Student: The target is an HPt domain-containing protein from Maricaulis: MSNWQDHPEVDPTIIQGLIDAVGHDAFSGMRDQFVTDLRSLAEAYKQAHAGADFDQARAHAHALKGAAANIGLVQLSVIAGQLERDGSDPGSDLAAILDRSIVRLEAAS
The starting nanobody is: QVQLQESGGGLVQPGGSLRLSCAASGFTPNSPHMSWVRQAPGEGREWVSDISRTTGSTFYADSVKGRFTIARDNVKNTLYLLMDSLKSDDTAVYYCARGAFMAFPTSLDFYEHWGQGTQVTVSS

Structure prediction before any mutation:
Amino acid sequence: MSNWQDHPEVDPTIIQGLIDAVGHDAFSGMRDQFVTDLRSLAEAYKQAHAGADFDQARAHAHALKGAAANIGLVQLSVIAGQLERDGSDPGSDLAAILDRSIVRLEAAS
Amino acid sequence: QVQLQESGGGLVQPGGSLRLSCAASGFTPNSPHMSWVRQAPGEGREWVSDISRTTGSTFYADSVKGRFTIARDNVKNTLYLLMDSLKSDDTAVYYCARGAFMAFPTSLDFYEHWGQGTQVTVSS
Repeated sequence: MSNWQDHPEVDPTIIQGLIDAVGHDAFSGMRDQFVTDLRSLAEAYKQAHAGADFDQARAHAHALKGAAANIGLVQLSVIAGQLERDGSDPGSDLAAILDRSIVRLEAAS
Repeated sequence: QVQLQESGGGLVQPGGSLRLSCAASGFTPNSPHMSWVRQAPGEGREWVSDISRTTGSTFYADSVKGRFTIARDNVKNTLYLLMDSLKSDDTAVYYCARGAFMAFPTSLDFYEHWGQGTQVTVSS
């Protein structure tokens, strides 16, 4: 069992800090791109792992960790960091955390 | 290996215009974001603008919106920043960067590739 369950889903102070730094209009335009980036990276991890390209899977997990941390998606960043370290099967946990994180990100704007 | 080279900086008067270029070499299949980041003297790095090569979407910090335009030429693998109505606050070294996601200033370490920078000085 991973430790991602011990973390909050989001850090709302990071999300608000981003809105404050770039402006509300800029943030509204960015949100859909953030979702696209997160989904693309999670899929890239899944595909690389399924193809047994574990170096590439770790690289995608590293990027997913960064993308999640960038916008305050704490649980997603934690599970991505675990995948980066061990190259493991993402299972249903990654997909579930990703879907919930996207709901929280969309609600924040 | 990806390499990024900025050019087009210089000294301009307030209200003036510049066009920055960033020529990329090498293959970047997993780095769709192409960004401009600037650093004023004695300051931290400030994200300025981003374009996604895959979606074509463009983004600007509010401090430059309406004055700066980001554009790309995918055939030449070149990123541009058209800067109009320049102000003294725009004085900085301008870097281009590439990454898998749109990084914010506190996460700039996640950009995978950086250029060497080009100086823009806005001075009367």
How does it sit?

Tutor: The structures and binding effects here all come from computation, not measurement. Numbering is sequential along each chain, with no antibody scheme.

The nanobody lies across the target's helices. In CDR3, F101 nestles among target D37, L41, A63, G66, A67 and N70. M102 rests on target M30, Q33 and F34, its backbone hydrogen-bonding to D37 and N70, while F104 reaches target L18, A21 and V22. H33 in CDR1 and T55 and F59 in CDR2 gather around target Q33.

Student: Call the best design so far the parent. Does the nanobody mutation F101→H compromise recognition of the target?

Tutor: Yes, predicted recognition is compromised. Histidine keeps target D37 and A67 and adds F34, but loses L41, A63, G66 and N70. The smaller, more polar ring probably covers this largely nonpolar patch less well.

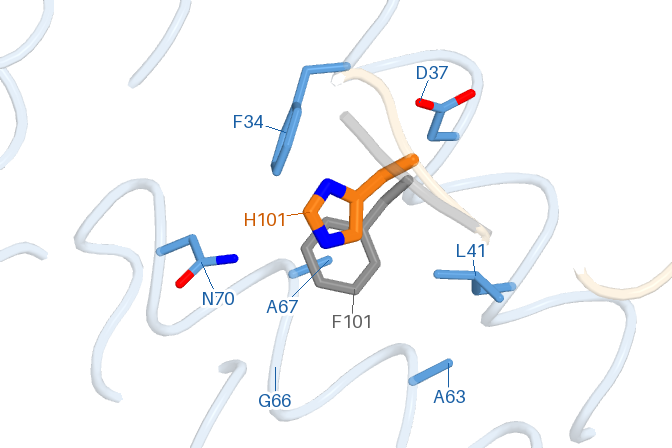
F101→H near target D37, L41 and A67, with the old side chain gray, the new one orange and target residues blue. Dashes in these pictures mark polar contacts in a single prediction; the text counts only contacts that most of the models share.

Student: What happens to binding in the T55→S mutant?

Tutor: It is predicted to go down. Threonine hydrogen-bonds to target Q33, and the mutant cannot be placed reliably. Serine retains a hydroxyl, so the missing methyl may matter.

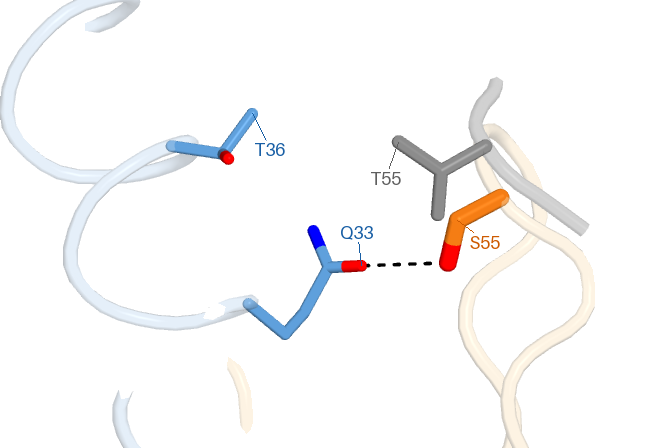
T55→S beside target Q33 and T36.

Student: Does M102→E favour binding or disfavour it?

Tutor: It strongly disfavours predicted binding, and no dependable pose emerges. A charge is probably costly against target M30 and F34, especially a negative one near D37.

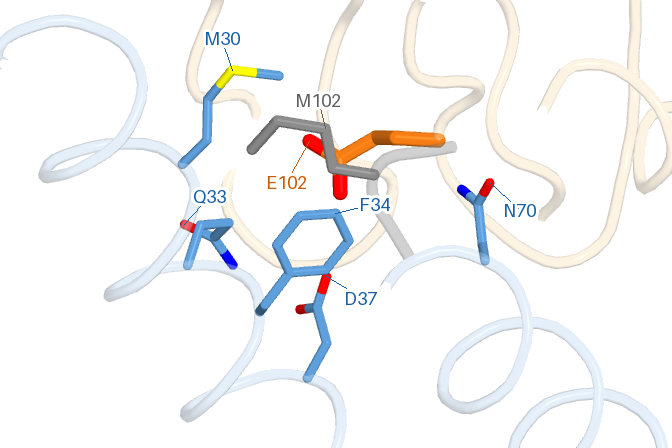
M102→E with target M30, F34 and D37.

Student: Does M102→N compromise recognition?

Tutor: Yes, severely, in the prediction. The mutant's placement is uncertain, but short, polar asparagine seems ill suited to covering target M30 and F34.

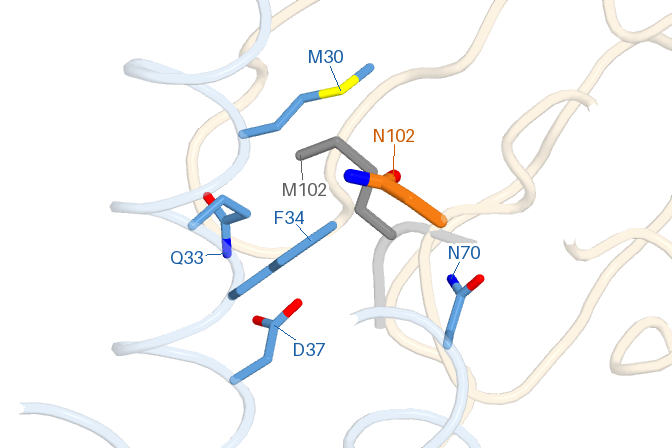
M102→N with target M30, Q33 and F34.

Student: What happens to binding with M102→Q?

Tutor: It is expected to fall, though less steeply. Glutamine keeps target M30 and the backbone bond to D37, but loses Q33, F34 and the bond to N70. Roughly matching methionine's length apparently cannot make up for a polar tip.

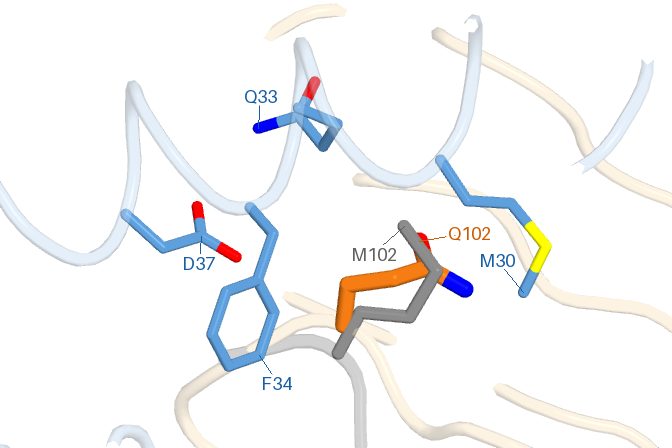
M102→Q among target M30, Q33, F34 and D37.

Student: Does M102→L favour binding or disfavour it?

Tutor: It greatly favours modelled binding, and this mutant becomes the parent. Leucine touches the same target residues, M30, Q33 and F34, and keeps both backbone bonds, so contacts alone don't explain the gain. Perhaps a less flexible hydrophobic side chain settles there more easily.

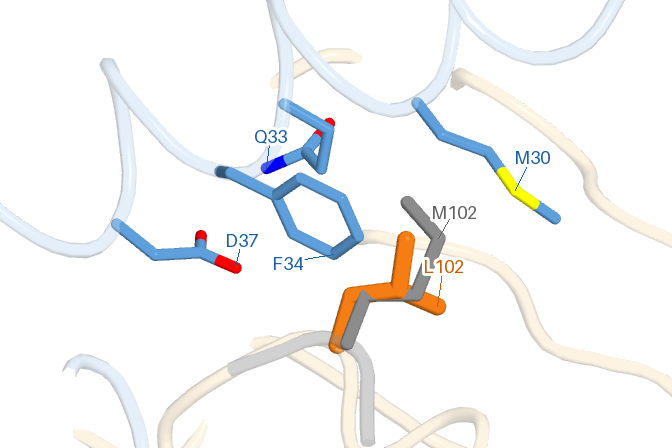
M102→L among target M30, Q33, F34 and D37.

Student: Do F101→Y and A103→V together compromise recognition?

Tutor: No, predicted recognition improves, and both are carried forward. Tyrosine gains target F34 and gives up A63, while residue 103 only grazes target N70 before and after. Nanobody S57 gains a hydrogen bond to target Q33, though L102 loses target F34 and N70. Neither mutation can be credited alone.

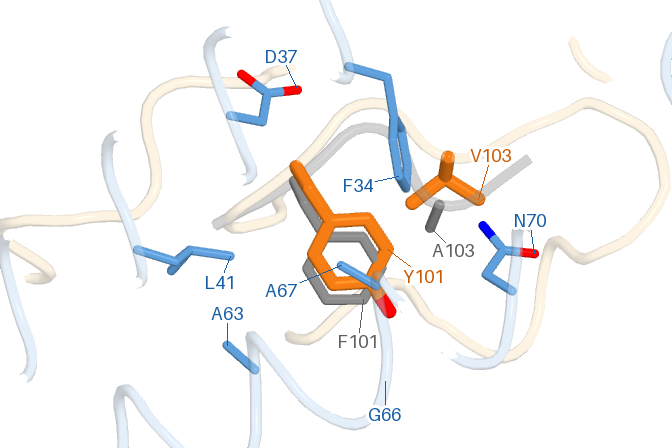
F101→Y and A103→V near target F34, D37 and N70.

Student: What happens to binding with Y101→F plus P105→T?

Tutor: Computed binding drops sharply, with no trustworthy pose. In the parent, tyrosine lies against target F34, D37 and L41, and proline against V22. Losing the hydroxyl, loosening the loop or both could be responsible.

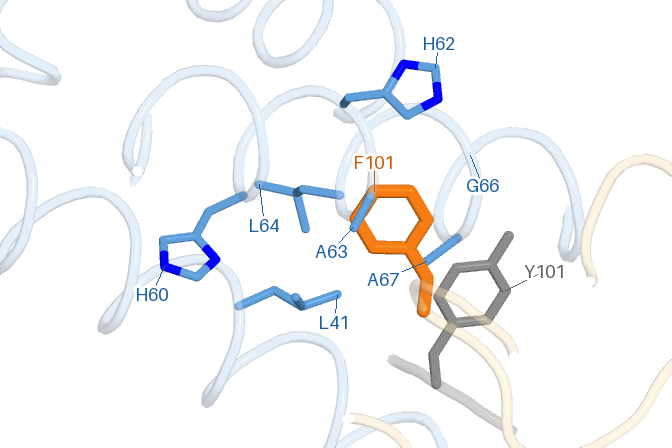
Y101→F, with the mutant laid onto the parent's pose, near target L41, A63 and A67.

Student: Does T55→V with L102→A favour binding or disfavour it?

Tutor: The pair heavily disfavours predicted binding and leaves the arrangement unclear. Valine lacks the hydroxyl that bonds to target Q33, and alanine is probably too short to cover M30, but their effects can't be separated.

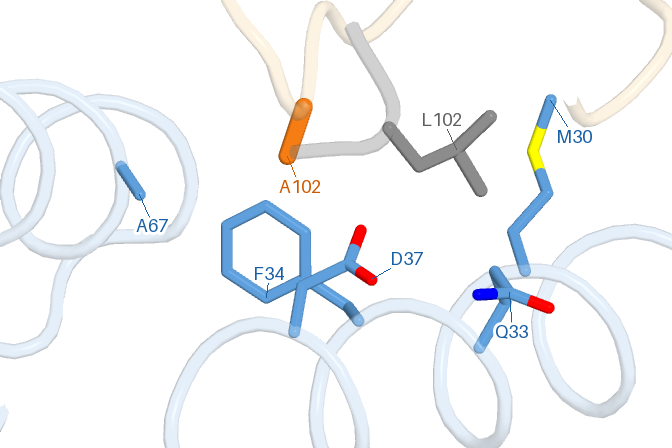
L102→A with target M30, Q33 and F34.

Student: Do Y101→F and T106→L compromise recognition?

Tutor: Yes, modelled recognition suffers badly. The ring at 101 keeps target G66 and A67 and adds N70, but leaves F34, D37 and L41. Residue 106 only skims the helix around target L18 either way. The ring's lost contacts may matter, though leucine could share the blame.

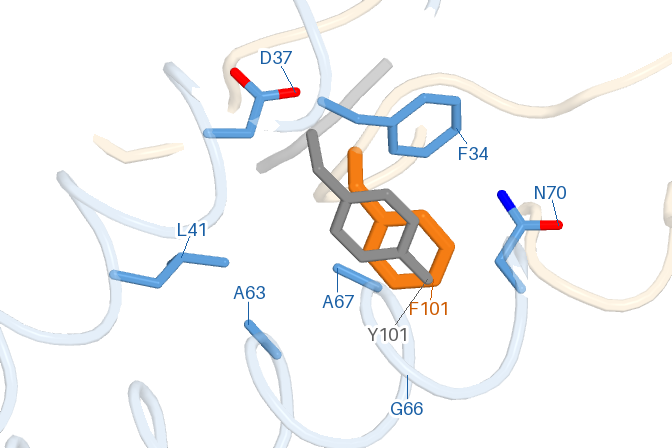
Y101→F among target F34, D37, L41 and G66.

Student: What happens to binding in the H33→N mutant?

Tutor: It is predicted to fall steeply. Histidine lies against target Q33 and D37 and hydrogen-bonds to the latter. Asparagine may be too short to do both, although there is no reliable pose to check.

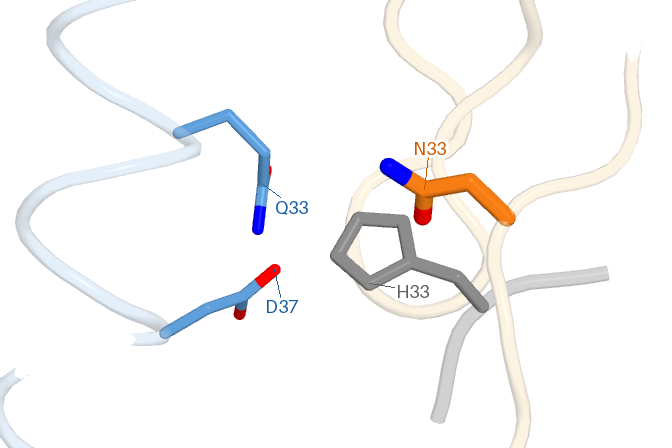
H33→N beside target Q33 and D37.

Student: Does T55→L with F104→T favour binding or disfavour it?

Tutor: Neither, it seems from the prediction, so the parent stays. Leucine trades the hydrogen bond for packing alone, against target D32 and Q33, while nanobody S52 and T54 pick up bonds to Q33. Residue 104 keeps target L18 and F34 but loses F27, M30 and I71. Gains and losses may cancel.

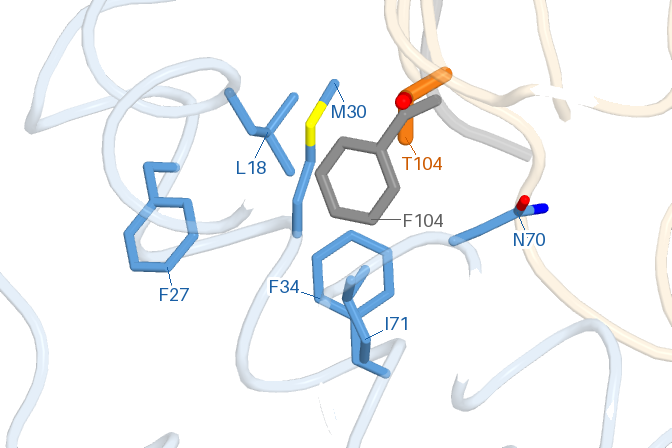
F104→T with target L18, F27, F34 and I71.

Student: Does S57→L compromise recognition?

Tutor: Yes, computed recognition is much poorer. Serine hydrogen-bonds to target Q33, whereas leucine hardly reaches it. A bulky, greasy group probably fits this polar spot poorly.

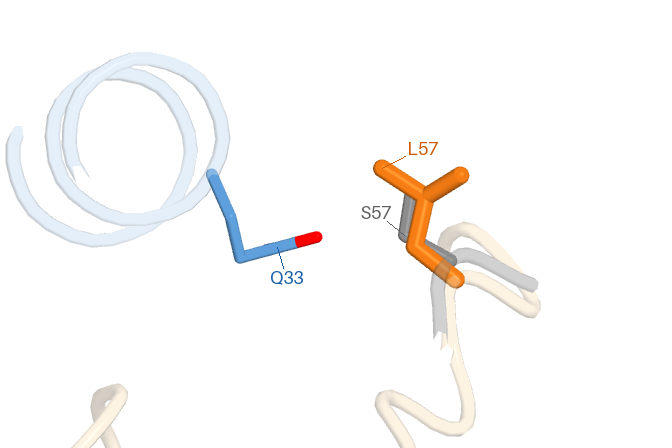
S57→L beside target Q33.

Student: What happens to binding in the F104→N mutant?

Tutor: It is expected to go up, and this becomes the parent. Asparagine keeps target L18 and gives up F27, M30, F34 and I71. In exchange, its backbone hydrogen-bonds to target N70 and its side chain to N70's backbone. Nanobody L102 also regains target F34 and N70. These well-placed bonds seem to outweigh the lost aromatic packing.

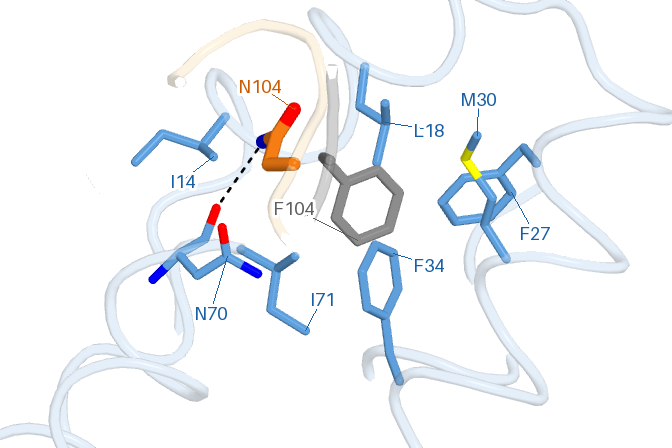
F104→N with target L18, F34, N70 and I71.

Student: Does T106→S favour binding or disfavour it?

Tutor: It strongly disfavours predicted binding. Both residues merely brush target G17, L18 and A21, so the contacts don't explain it. Threonine's branching might help shape the loop.

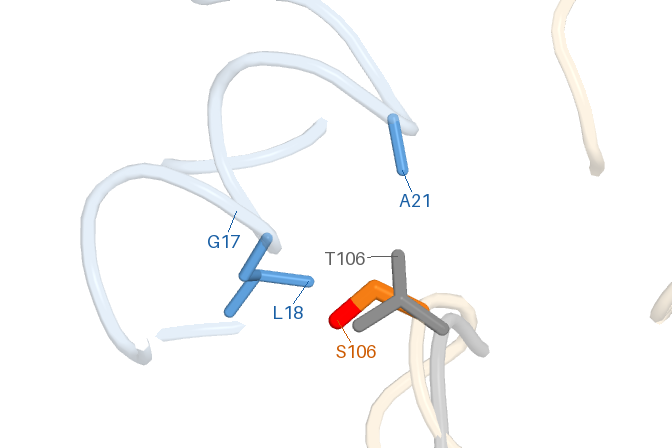
T106→S near target G17, L18 and A21.

Student: Does Y101→G compromise recognition?

Tutor: Yes, drastically, as modelled. In this parent, tyrosine covers target D37, G66, A67 and N70, while glycine retains only a glancing contact with D37. Removing the ring probably leaves a gap and a floppier loop.

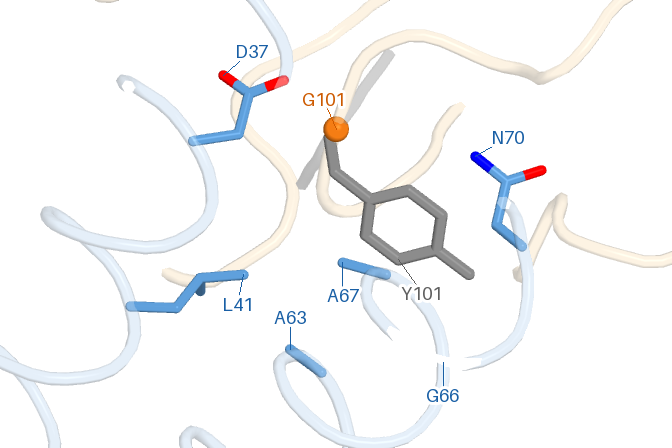
Y101→G among target D37, G66, A67 and N70.

Student: What happens to binding with F59→S and Y101→H?

Tutor: Predicted binding falls a long way, and the pose is unresolved. F59 normally covers target G29, M30 and Q33, and Y101 the patch around A67. Shrinking either side chain could cost packing.

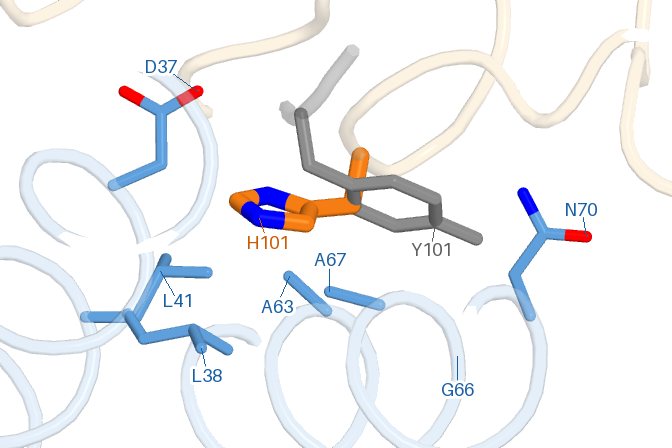
Y101→H near target D37, L41 and A67.

Student: Does P105→I favour binding or disfavour it?

Tutor: It greatly disfavours computed binding, with no convincing placement. Proline rests on target L18 and M30. Isoleucine is also nonpolar, which suggests that proline's compact shape or backbone constraint matters.

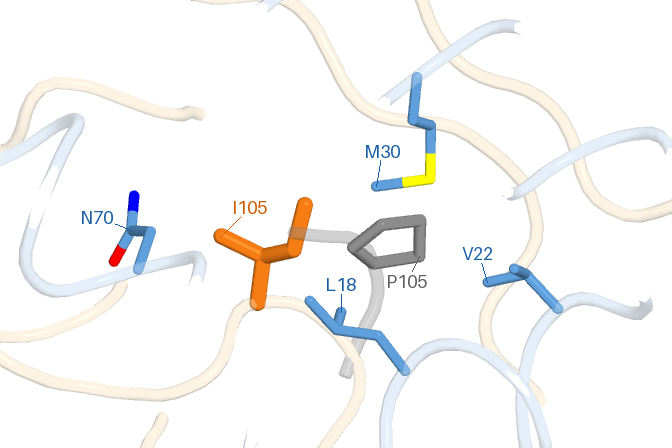
P105→I with target L18, V22 and M30.

Student: Which design comes out best overall?

Tutor: The one carrying F101→Y, M102→L, A103→V and F104→N, predicted to bind far better than the start, with a confidently modelled interface: QVQLQESGGGLVQPGGSLRLSCAASGFTPNSPHMSWVRQAPGEGREWVSDISRTTGSTFYADSVKGRFTIARDNVKNTLYLLMDSLKSDDTAVYYCARGAYLVNPTSLDFYEHWGQGTQVTVSS

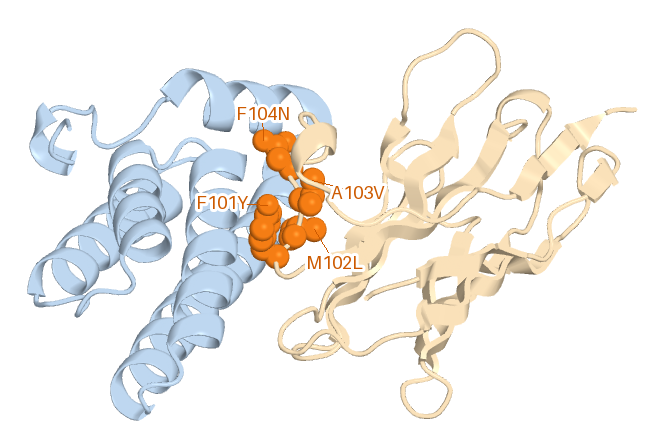
The final complex, with the target pale blue, the nanobody pale orange and side chains that differ from the start as orange spheres.

Student: So what does this target want from a binder?

Tutor: The predictions favour a CDR3 with a large aromatic at 101, against target D37, G66 and A67, and leucine at 102, against target M30, Q33 and F34. They prefer asparagine at 104, hydrogen-bonding to target N70, followed by proline and threonine, which may hold the loop's shape.

Around target Q33 and D37, they favour keeping nanobody H33, S57 and T55, although leucine at 55 is tolerated in one double mutant. F59 also looks worth keeping, but its change comes only in a pair. They argue against polar or charged residues at 102, histidine or glycine at 101, greasy bulk at 57, and trimming threonine to serine at 55 or 106.